Mutating a minibinder against an MI domain-containing protein

The target was an MI domain-containing protein from Pleistophoridae, or possibly one domain of it: MESAKEKLSFAFDNSQLIKIIKTFTDEEDVQELGNSIVSKIMDGNEVECVQNYLFEKLGELDIEVEYEDCSSLVSIMKEIYREDEAGGCVFYESIKSSIRN

The starting design was a 93-residue minibinder: RERHVITRENFALLSVGLDRAERIARSPENLRRAARELEAAGYDTEAGYARVGARLLERHPGIEPGELSPEQRSMAREMKAKLIMVAVERAAQ

Structure prediction before any mutation:
């Protein structure tokens, strides 16, 4: 069974936004950013806090994105984590299924 | 370092291009076709990478992305990036 950290890392790495970014940017920099985002979510930070961090850090990598795309990704990841804390996985499994198709 | 802007307008084009590039990367026949496309666009280096990828898949049909060497991953990334940009440029014309 996947841990919360594994679920969150999967959702980050396989989002269309991050997959595009990884094609045009150093993969190690994006992986380090992903680790930080996962940690911030697991620490209980609010969506706005984490999305602003994501936006700022992408800017440091010379990548400009829409705030709404950062918000959408972080919101999905927060829902996965909230579900995991409650012992469920239905939302996460639907995300996994949509990515693998 | 180059600056990359992902707007609401180009995100859809980049997404379609990425999906296409990932499908191409799974097939030796498609990789060789992509190599000719890249050559036609003037990207001979990336065309070479596509052909290396085709040979790799023929020798190791079940190879997973995690089994690639750092050099092989870099070649695949550069080839995919150029395929995406060619697709986006064509859609913009």
């Amino acid at each position: 069974m996947e841990s919360a950290k594994e679920k969150l890392s999967f959702a980050f790495d396989n989002s269309q936004l991050i997959k595009i970014i990884k094609t045009f940017t150093d993969e190690e920099d994006v992986q380090e950013l992903g680790n930080s985002i996962v940690s911030k979510i697991m620490d209980g930070n609010e969506v706005e806090c984490v999305q602003n961090y994501l936006f700022e850090k992408l800017g440091e990598l010379d990548i400009e994105v829409e705030y709404e795309d950062c918000s959408s990704l972080v919101s999905i990841m927060k829902e996965i984590y909230r579900e995991d804390e409650a012992g469920g996985c239905v939302f996460y499994e639907s995300i996994k299924s949509s990515i693998r198709n | 370092r180059e600056r990359h802007v992902i707007t609401r307008e180009n995100f859809a084009l980049l997404s379609v291009g990425l999906d296409r590039a990932e499908r191409i990367a799974r097939s030796p026949e498609n990789l060789r076709r992509a190599a000719r496309e890249l050559e036609a666009a003037g990207y001979d280096t990336e065309a070479g990478y596509a052909r290396v990828g085709a040979r790799l898949l023929e020798r190791h049909p079940g190879i997973e992305p995690g089994e690639l060497s750092p050099e092989q991953r870099s070649m695949a990334r550069e080839m995919k990036a150029k395929l995406i940009m060619v697709a986006v440029e064509r859609a913009a014309q």

The site centred on a target helix bearing hydrophobic Ile20 and Phe24, flanked by polar Gln16, Lys19, Thr23 and Glu27. The binder's first and fourth helices lay against it, while its N-terminal loop formed backbone hydrogen bonds with an acidic target loop at Asp62 and Glu64.

All structures and changes in binding were computed, not measured. Each step mutated the baseline, the best design so far. Below, residues belong to the binder unless marked as the target's.

The first step put glutamine in place of Val16 and glutamate in place of Met85, and predicted affinity was higher. Position 16, in the first helix, had no lasting target contact before or after. In the fourth helix, Glu85 rested on target Phe24 as methionine had. Ser15 gained a hydrogen bond to target Gln16, which may have helped, although Glu9 approached the like charge of target Glu66. Neither mutation could be credited alone, and both entered the baseline.

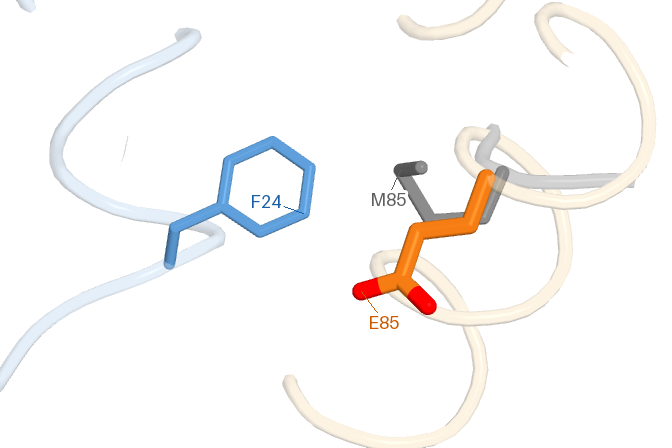
Glutamate (orange) in place of Met85 (gray), with target Phe24 (blue). Only one of the repeated predictions is pictured each time, with dashes for its possible hydrogen bonds; the description keeps to bonds found in a majority of the models.

Tyrosine in place of Leu14, with histidine in place of Arg73, left predicted affinity about the same. Tyr14, in the first helix, covered target Ile20 and Phe24 as leucine had, while position 73, in the fourth, lost its salt bridge to target Glu27. A gain and a loss may have cancelled. The baseline stood.

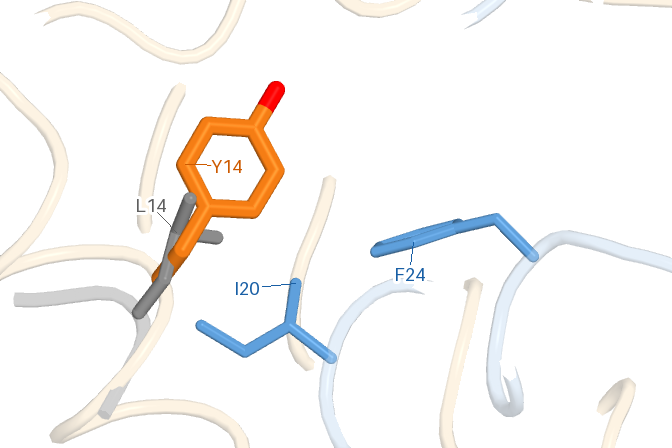
Tyrosine in place of Leu14, with target Ile20 and Phe24.

With arginine in place of Lys80, the predicted effect was negative. Either side chain only grazed target Thr23 from the fourth helix, but Leu18 lost contact with target Ile20, and Ile84 with target Thr23. The bulkier arginine may have disturbed nearby packing.

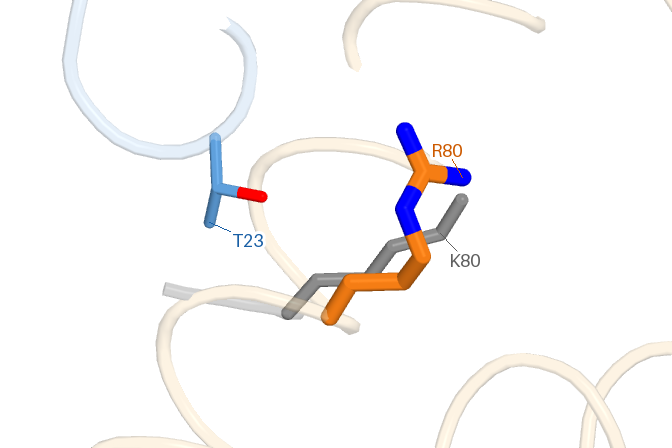
Arginine in place of Lys80, with target Thr23.

Next came tyrosine in place of Leu14, glutamate in place of Asn30 and glutamine in place of Glu78, and the predicted effect was positive. Tyr14 again lay on target Ile20 and Phe24, a patch that plausibly suits an aromatic ring. Positions 30 and 78 made no persistent target contact, but Arg77 gained a salt bridge to target Asp26, perhaps freed by the loss of its acidic neighbour. The contributions could not be separated, and all three mutations were carried forward.

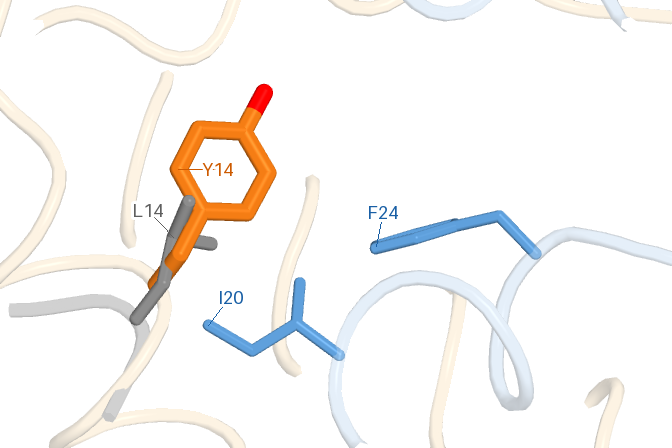
Tyrosine in place of Leu14, beside target Ile20 and Phe24.

Glutamine in place of Arg73 and asparagine in place of Arg77 gave much lower predicted affinity. The arginines' salt bridges to target Glu27 and Asp26 vanished, and Ile84 and Glu85 came away from target Phe24. Shorter, neutral amides apparently could not hold the fourth helix against this acidic edge.

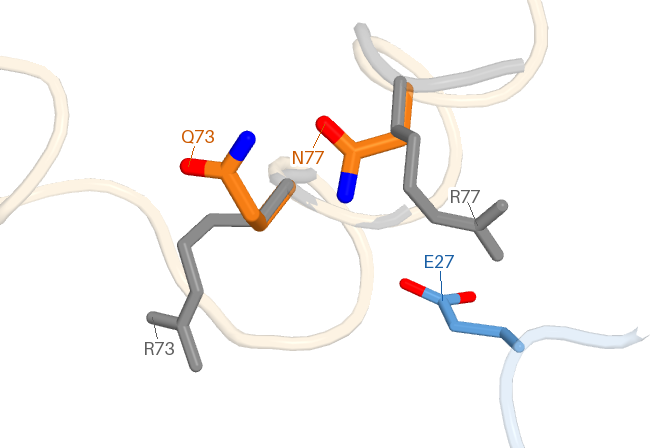
Glutamine in place of Arg73 and asparagine in place of Arg77, with target Glu27 and the old binder overlaid on the new pose.

Tyrosine in place of His4, together with methionine in place of Tyr14, had a negative predicted effect. In the loop, Tyr4 kept histidine's backbone bonds and its contact with target Phe24. Met14 still reached target Ile20 but not Phe24, so losing the ring there may have contributed.

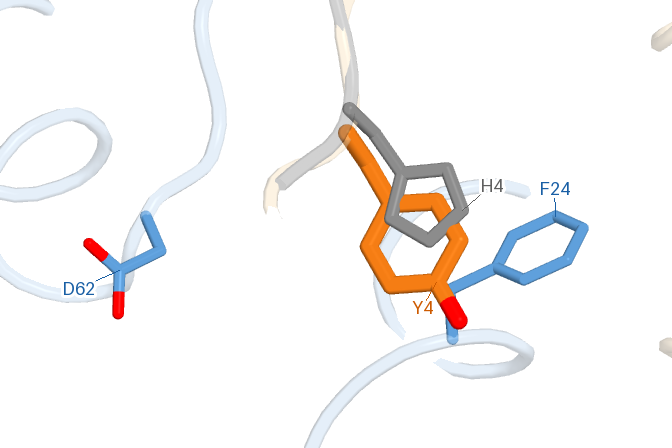
Tyrosine in place of His4, with target Phe24 and Asp62.

A step with histidine in place of Glu2 and glutamate in place of Lys80 made predicted affinity much lower. Loop position 2 only brushed target Asp62 either way, while positions 80 and 77 lost touch with target Thr23. Reversing a charge on the helix facing target Asp26 and Glu27 may have been unfavorable.

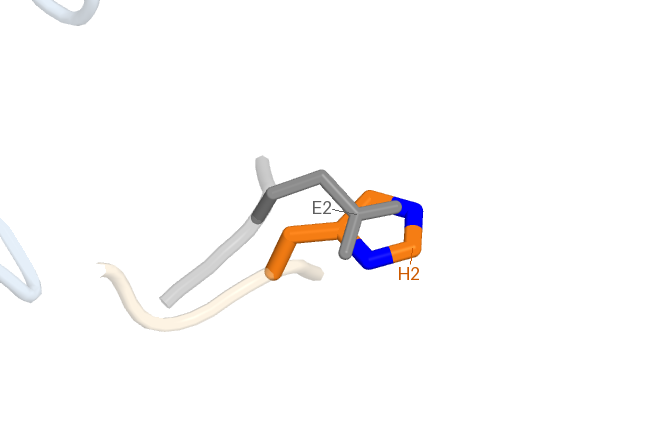
Histidine in place of Glu2, with no target residue near enough to draw.

For lysine in place of Arg3, tyrosine in place of Phe11 and valine in place of Ile84, the predicted effect was negative. Lys3 lay against target Asp62 without arginine's salt bridge to target Glu64. In the first helix, Tyr11 lost target Leu17, and in the fourth, the smaller Val84 lost target Thr23. Any of these losses could have mattered.

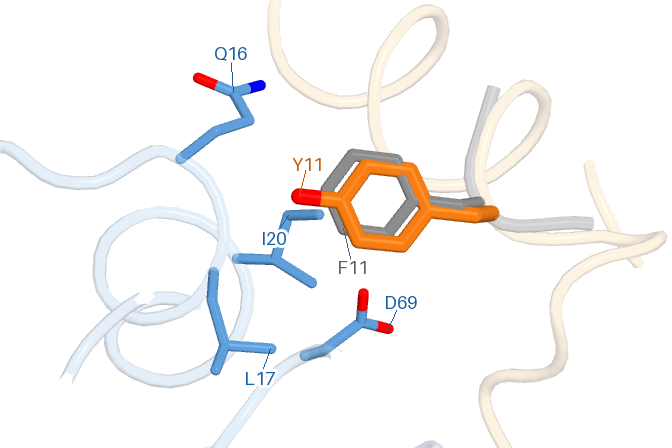
Tyrosine in place of Phe11, with target Gln16, Leu17, Ile20 and Asp69.

Isoleucine in place of Leu18 had a strongly negative predicted effect. Both isomers met target Lys19 and Ile20, so the local contacts did not explain it. Branching nearer the backbone may have shifted the first helix and, with it, the wider interface, since Arg77 parted from target Thr23 and Asp26.

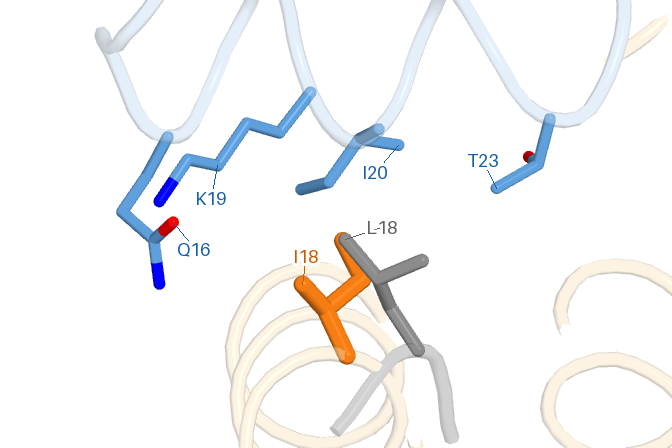
Isoleucine in place of Leu18, with target Gln16, Lys19, Ile20 and Thr23.

With methionine in place of Arg77, predicted affinity was far lower. Methionine preserved the packing against target Thr23 but could not pair with target Asp26, and Ser15, Leu18 and Ala81 also lost contacts. This lone mutation suggested that a long side chain was not enough here without arginine's charged tip.

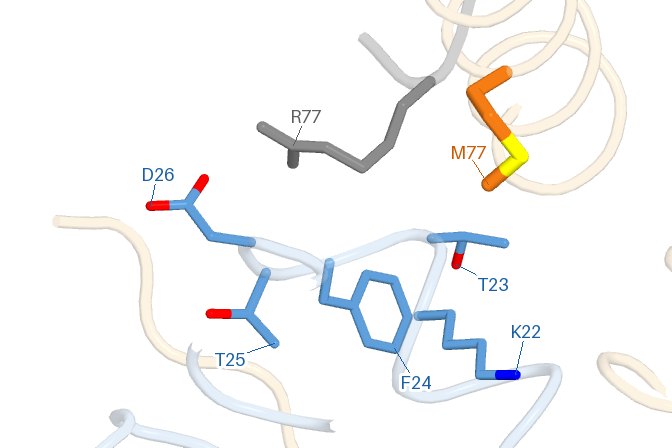
Methionine in place of Arg77, with target Lys22 through Asp26.

Valine in place of Ile6 and histidine in place of Glu85 came next, with a strongly negative predicted effect. Val6 retained the loop's backbone bond to target Glu64 and its contact with target Val65, whereas position 85 left target Phe24. That loss, or valine's smaller hydrophobic surface, could have been responsible.

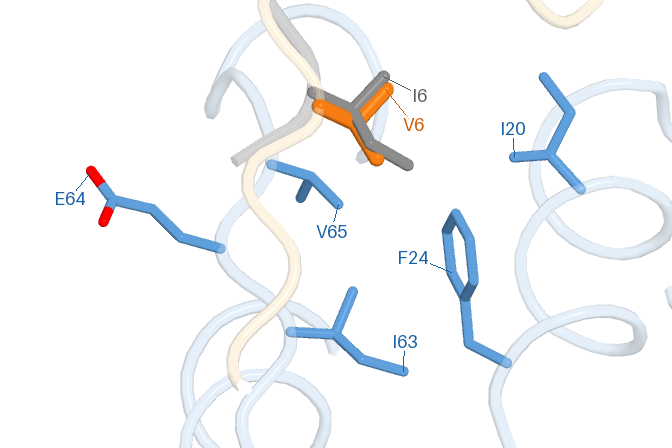
Valine in place of Ile6, with target Ile20, Phe24 and Ile63 through Val65.

Putting alanine in place of Tyr14 and lysine in place of Ala81 left predicted affinity much lower. Ala14 touched target Ile20 but fell short of target Phe24. Lys81, in the fourth helix, kept alanine's contacts with target Thr23 and Phe24, possibly forcing bulk and charge into a snug, largely nonpolar spot.

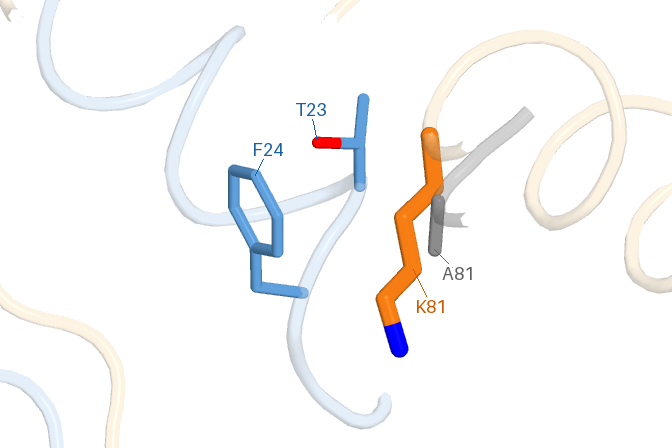
Lysine in place of Ala81, with target Thr23 and Phe24.

Another step combined lysine in place of His4, arginine in place of Phe11 and valine in place of Arg77. The predicted effect was strongly negative. Lys4 kept histidine's contacts, but Arg11 traded packing on target Gln16, Leu17 and Ile20 for a salt bridge to target Asp69. Val77 lost target Asp26 and scarcely reached target Thr23. The new charge pair apparently could not compensate.

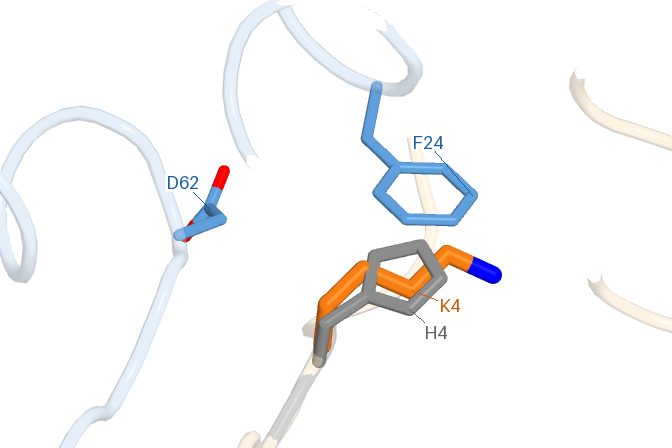
Lysine in place of His4, with target Phe24 and Asp62.

With histidine in place of Arg1 and isoleucine in place of Lys80, predicted affinity was far lower. At the loop's tip, His1 still touched target Asp62 but lost the salt bridge to it and the contact with target Leu61. Ile80, like lysine, only skimmed target Thr23. Both mutations removed positive charge, a likely disadvantage against this acidic target.

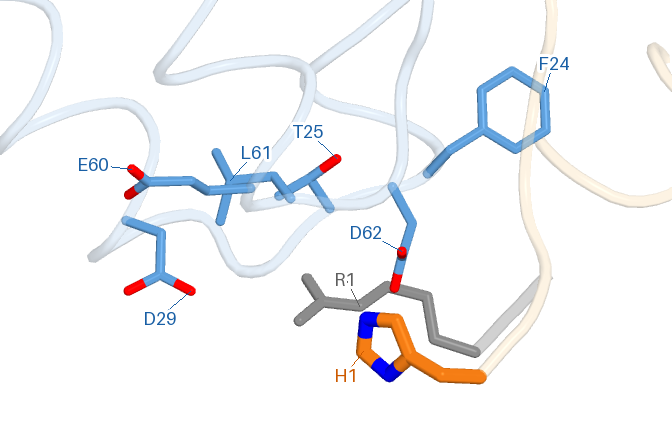
Histidine in place of Arg1, with target residues including Leu61 and Asp62.

Leucine in place of His4 had a positive predicted effect. It preserved the backbone bonds and the contact with target Phe24 while also reaching target Ile21 and Ile63. A branched nonpolar side chain probably fitted this hydrophobic recess better, outweighing the loss of Arg77's salt bridge to target Asp26. Leu4 joined the baseline.

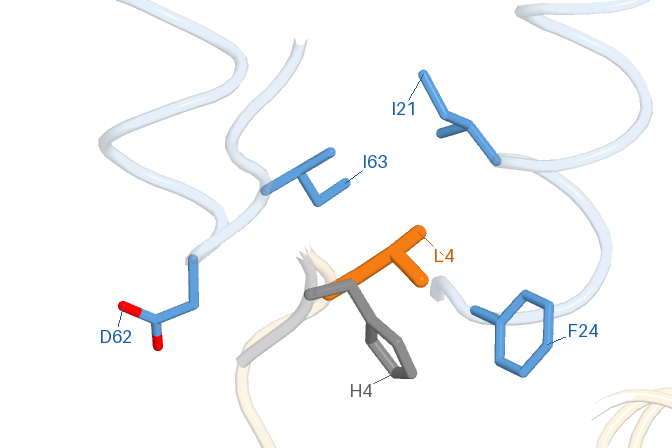
Leucine in place of His4, with target Ile21, Phe24, Asp62 and Ile63.

Leucine in place of Tyr14, tyrosine in place of Arg73 and proline in place of Arg77 gave lower predicted affinity. Position 14 lost target Phe24, position 73 lost its salt bridge to target Glu27, and Pro77 hardly met target Thr23. Proline may also have strained the fourth helix.

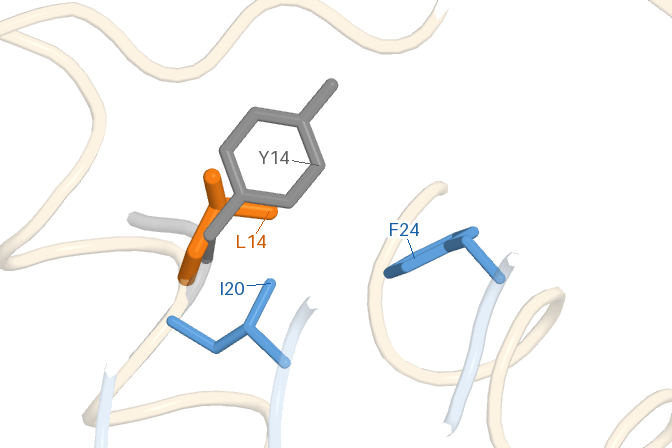
Leucine in place of Tyr14, with target Ile20 and Phe24.

For asparagine in place of Ile6, lysine in place of Arg8 and glutamine in place of Glu22, the predicted effect was strongly negative. Asn6 touched target Glu64 but gave up the backbone bond to it, along with packing on target Ile20 and Val65. Position 8 switched its backbone bond from target Glu66 to Glu64, and Leu4 left target Phe24, suggesting that the loop had slipped without its hydrophobic anchor. Position 22 stayed in marginal contact with target Lys19.

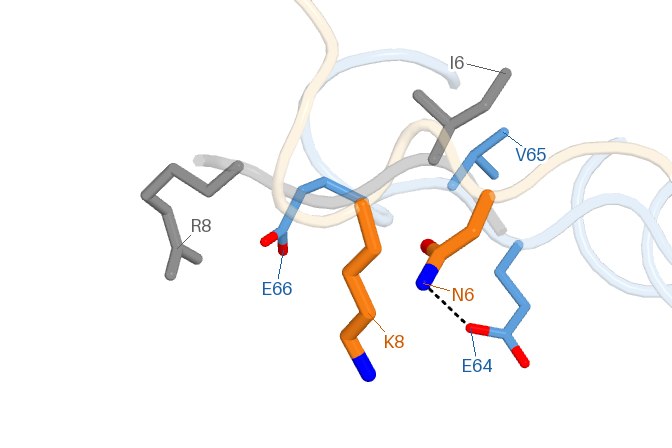
Asparagine in place of Ile6 and lysine in place of Arg8, with target Glu64, Val65 and Glu66 and the old binder overlaid on the new pose.

The best design overall carried Leu4, Tyr14, Gln16, Glu30, Gln78 and Glu85. Its predicted affinity was much higher than the starting design's, and its interface was modelled with confidence.

Its sequence was: RERLVITRENFALYSQGLDRAERIARSPEELRRAARELEAAGYDTEAGYARVGARLLERHPGIEPGELSPEQRSMARQMKAKLIEVAVERAAQ

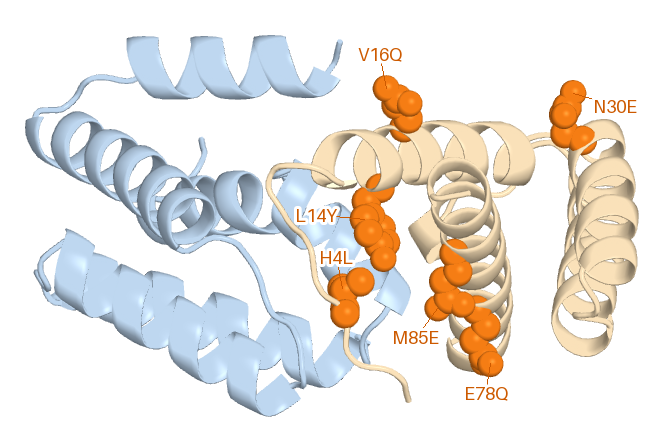
The final complex, with the target pale blue, the binder pale orange and the mutated side chains as orange spheres.

Taken together, the predictions favored hydrophobic cover for target Leu17, Ile20, Ile21 and Phe24. That meant leucine at 4 and isoleucine at 6 on a loop paired with the target's backbone, and phenylalanine at 11, tyrosine at 14 and leucine at 18 on the first helix. On the fourth, it meant a small alanine at 81, isoleucine at 84 and a side chain at 85 that reached target Phe24. Around this core they favored positive charge, with arginine at 1, 3, 73 and 77 and lysine at 80. Only the preferences at 4, 18, 77 and 80 rested on isolated mutations. The changes to avoid were stripping those charges, shrinking the core residues or making them polar, and even the conservative-looking swaps to isoleucine at 18 or arginine at 80.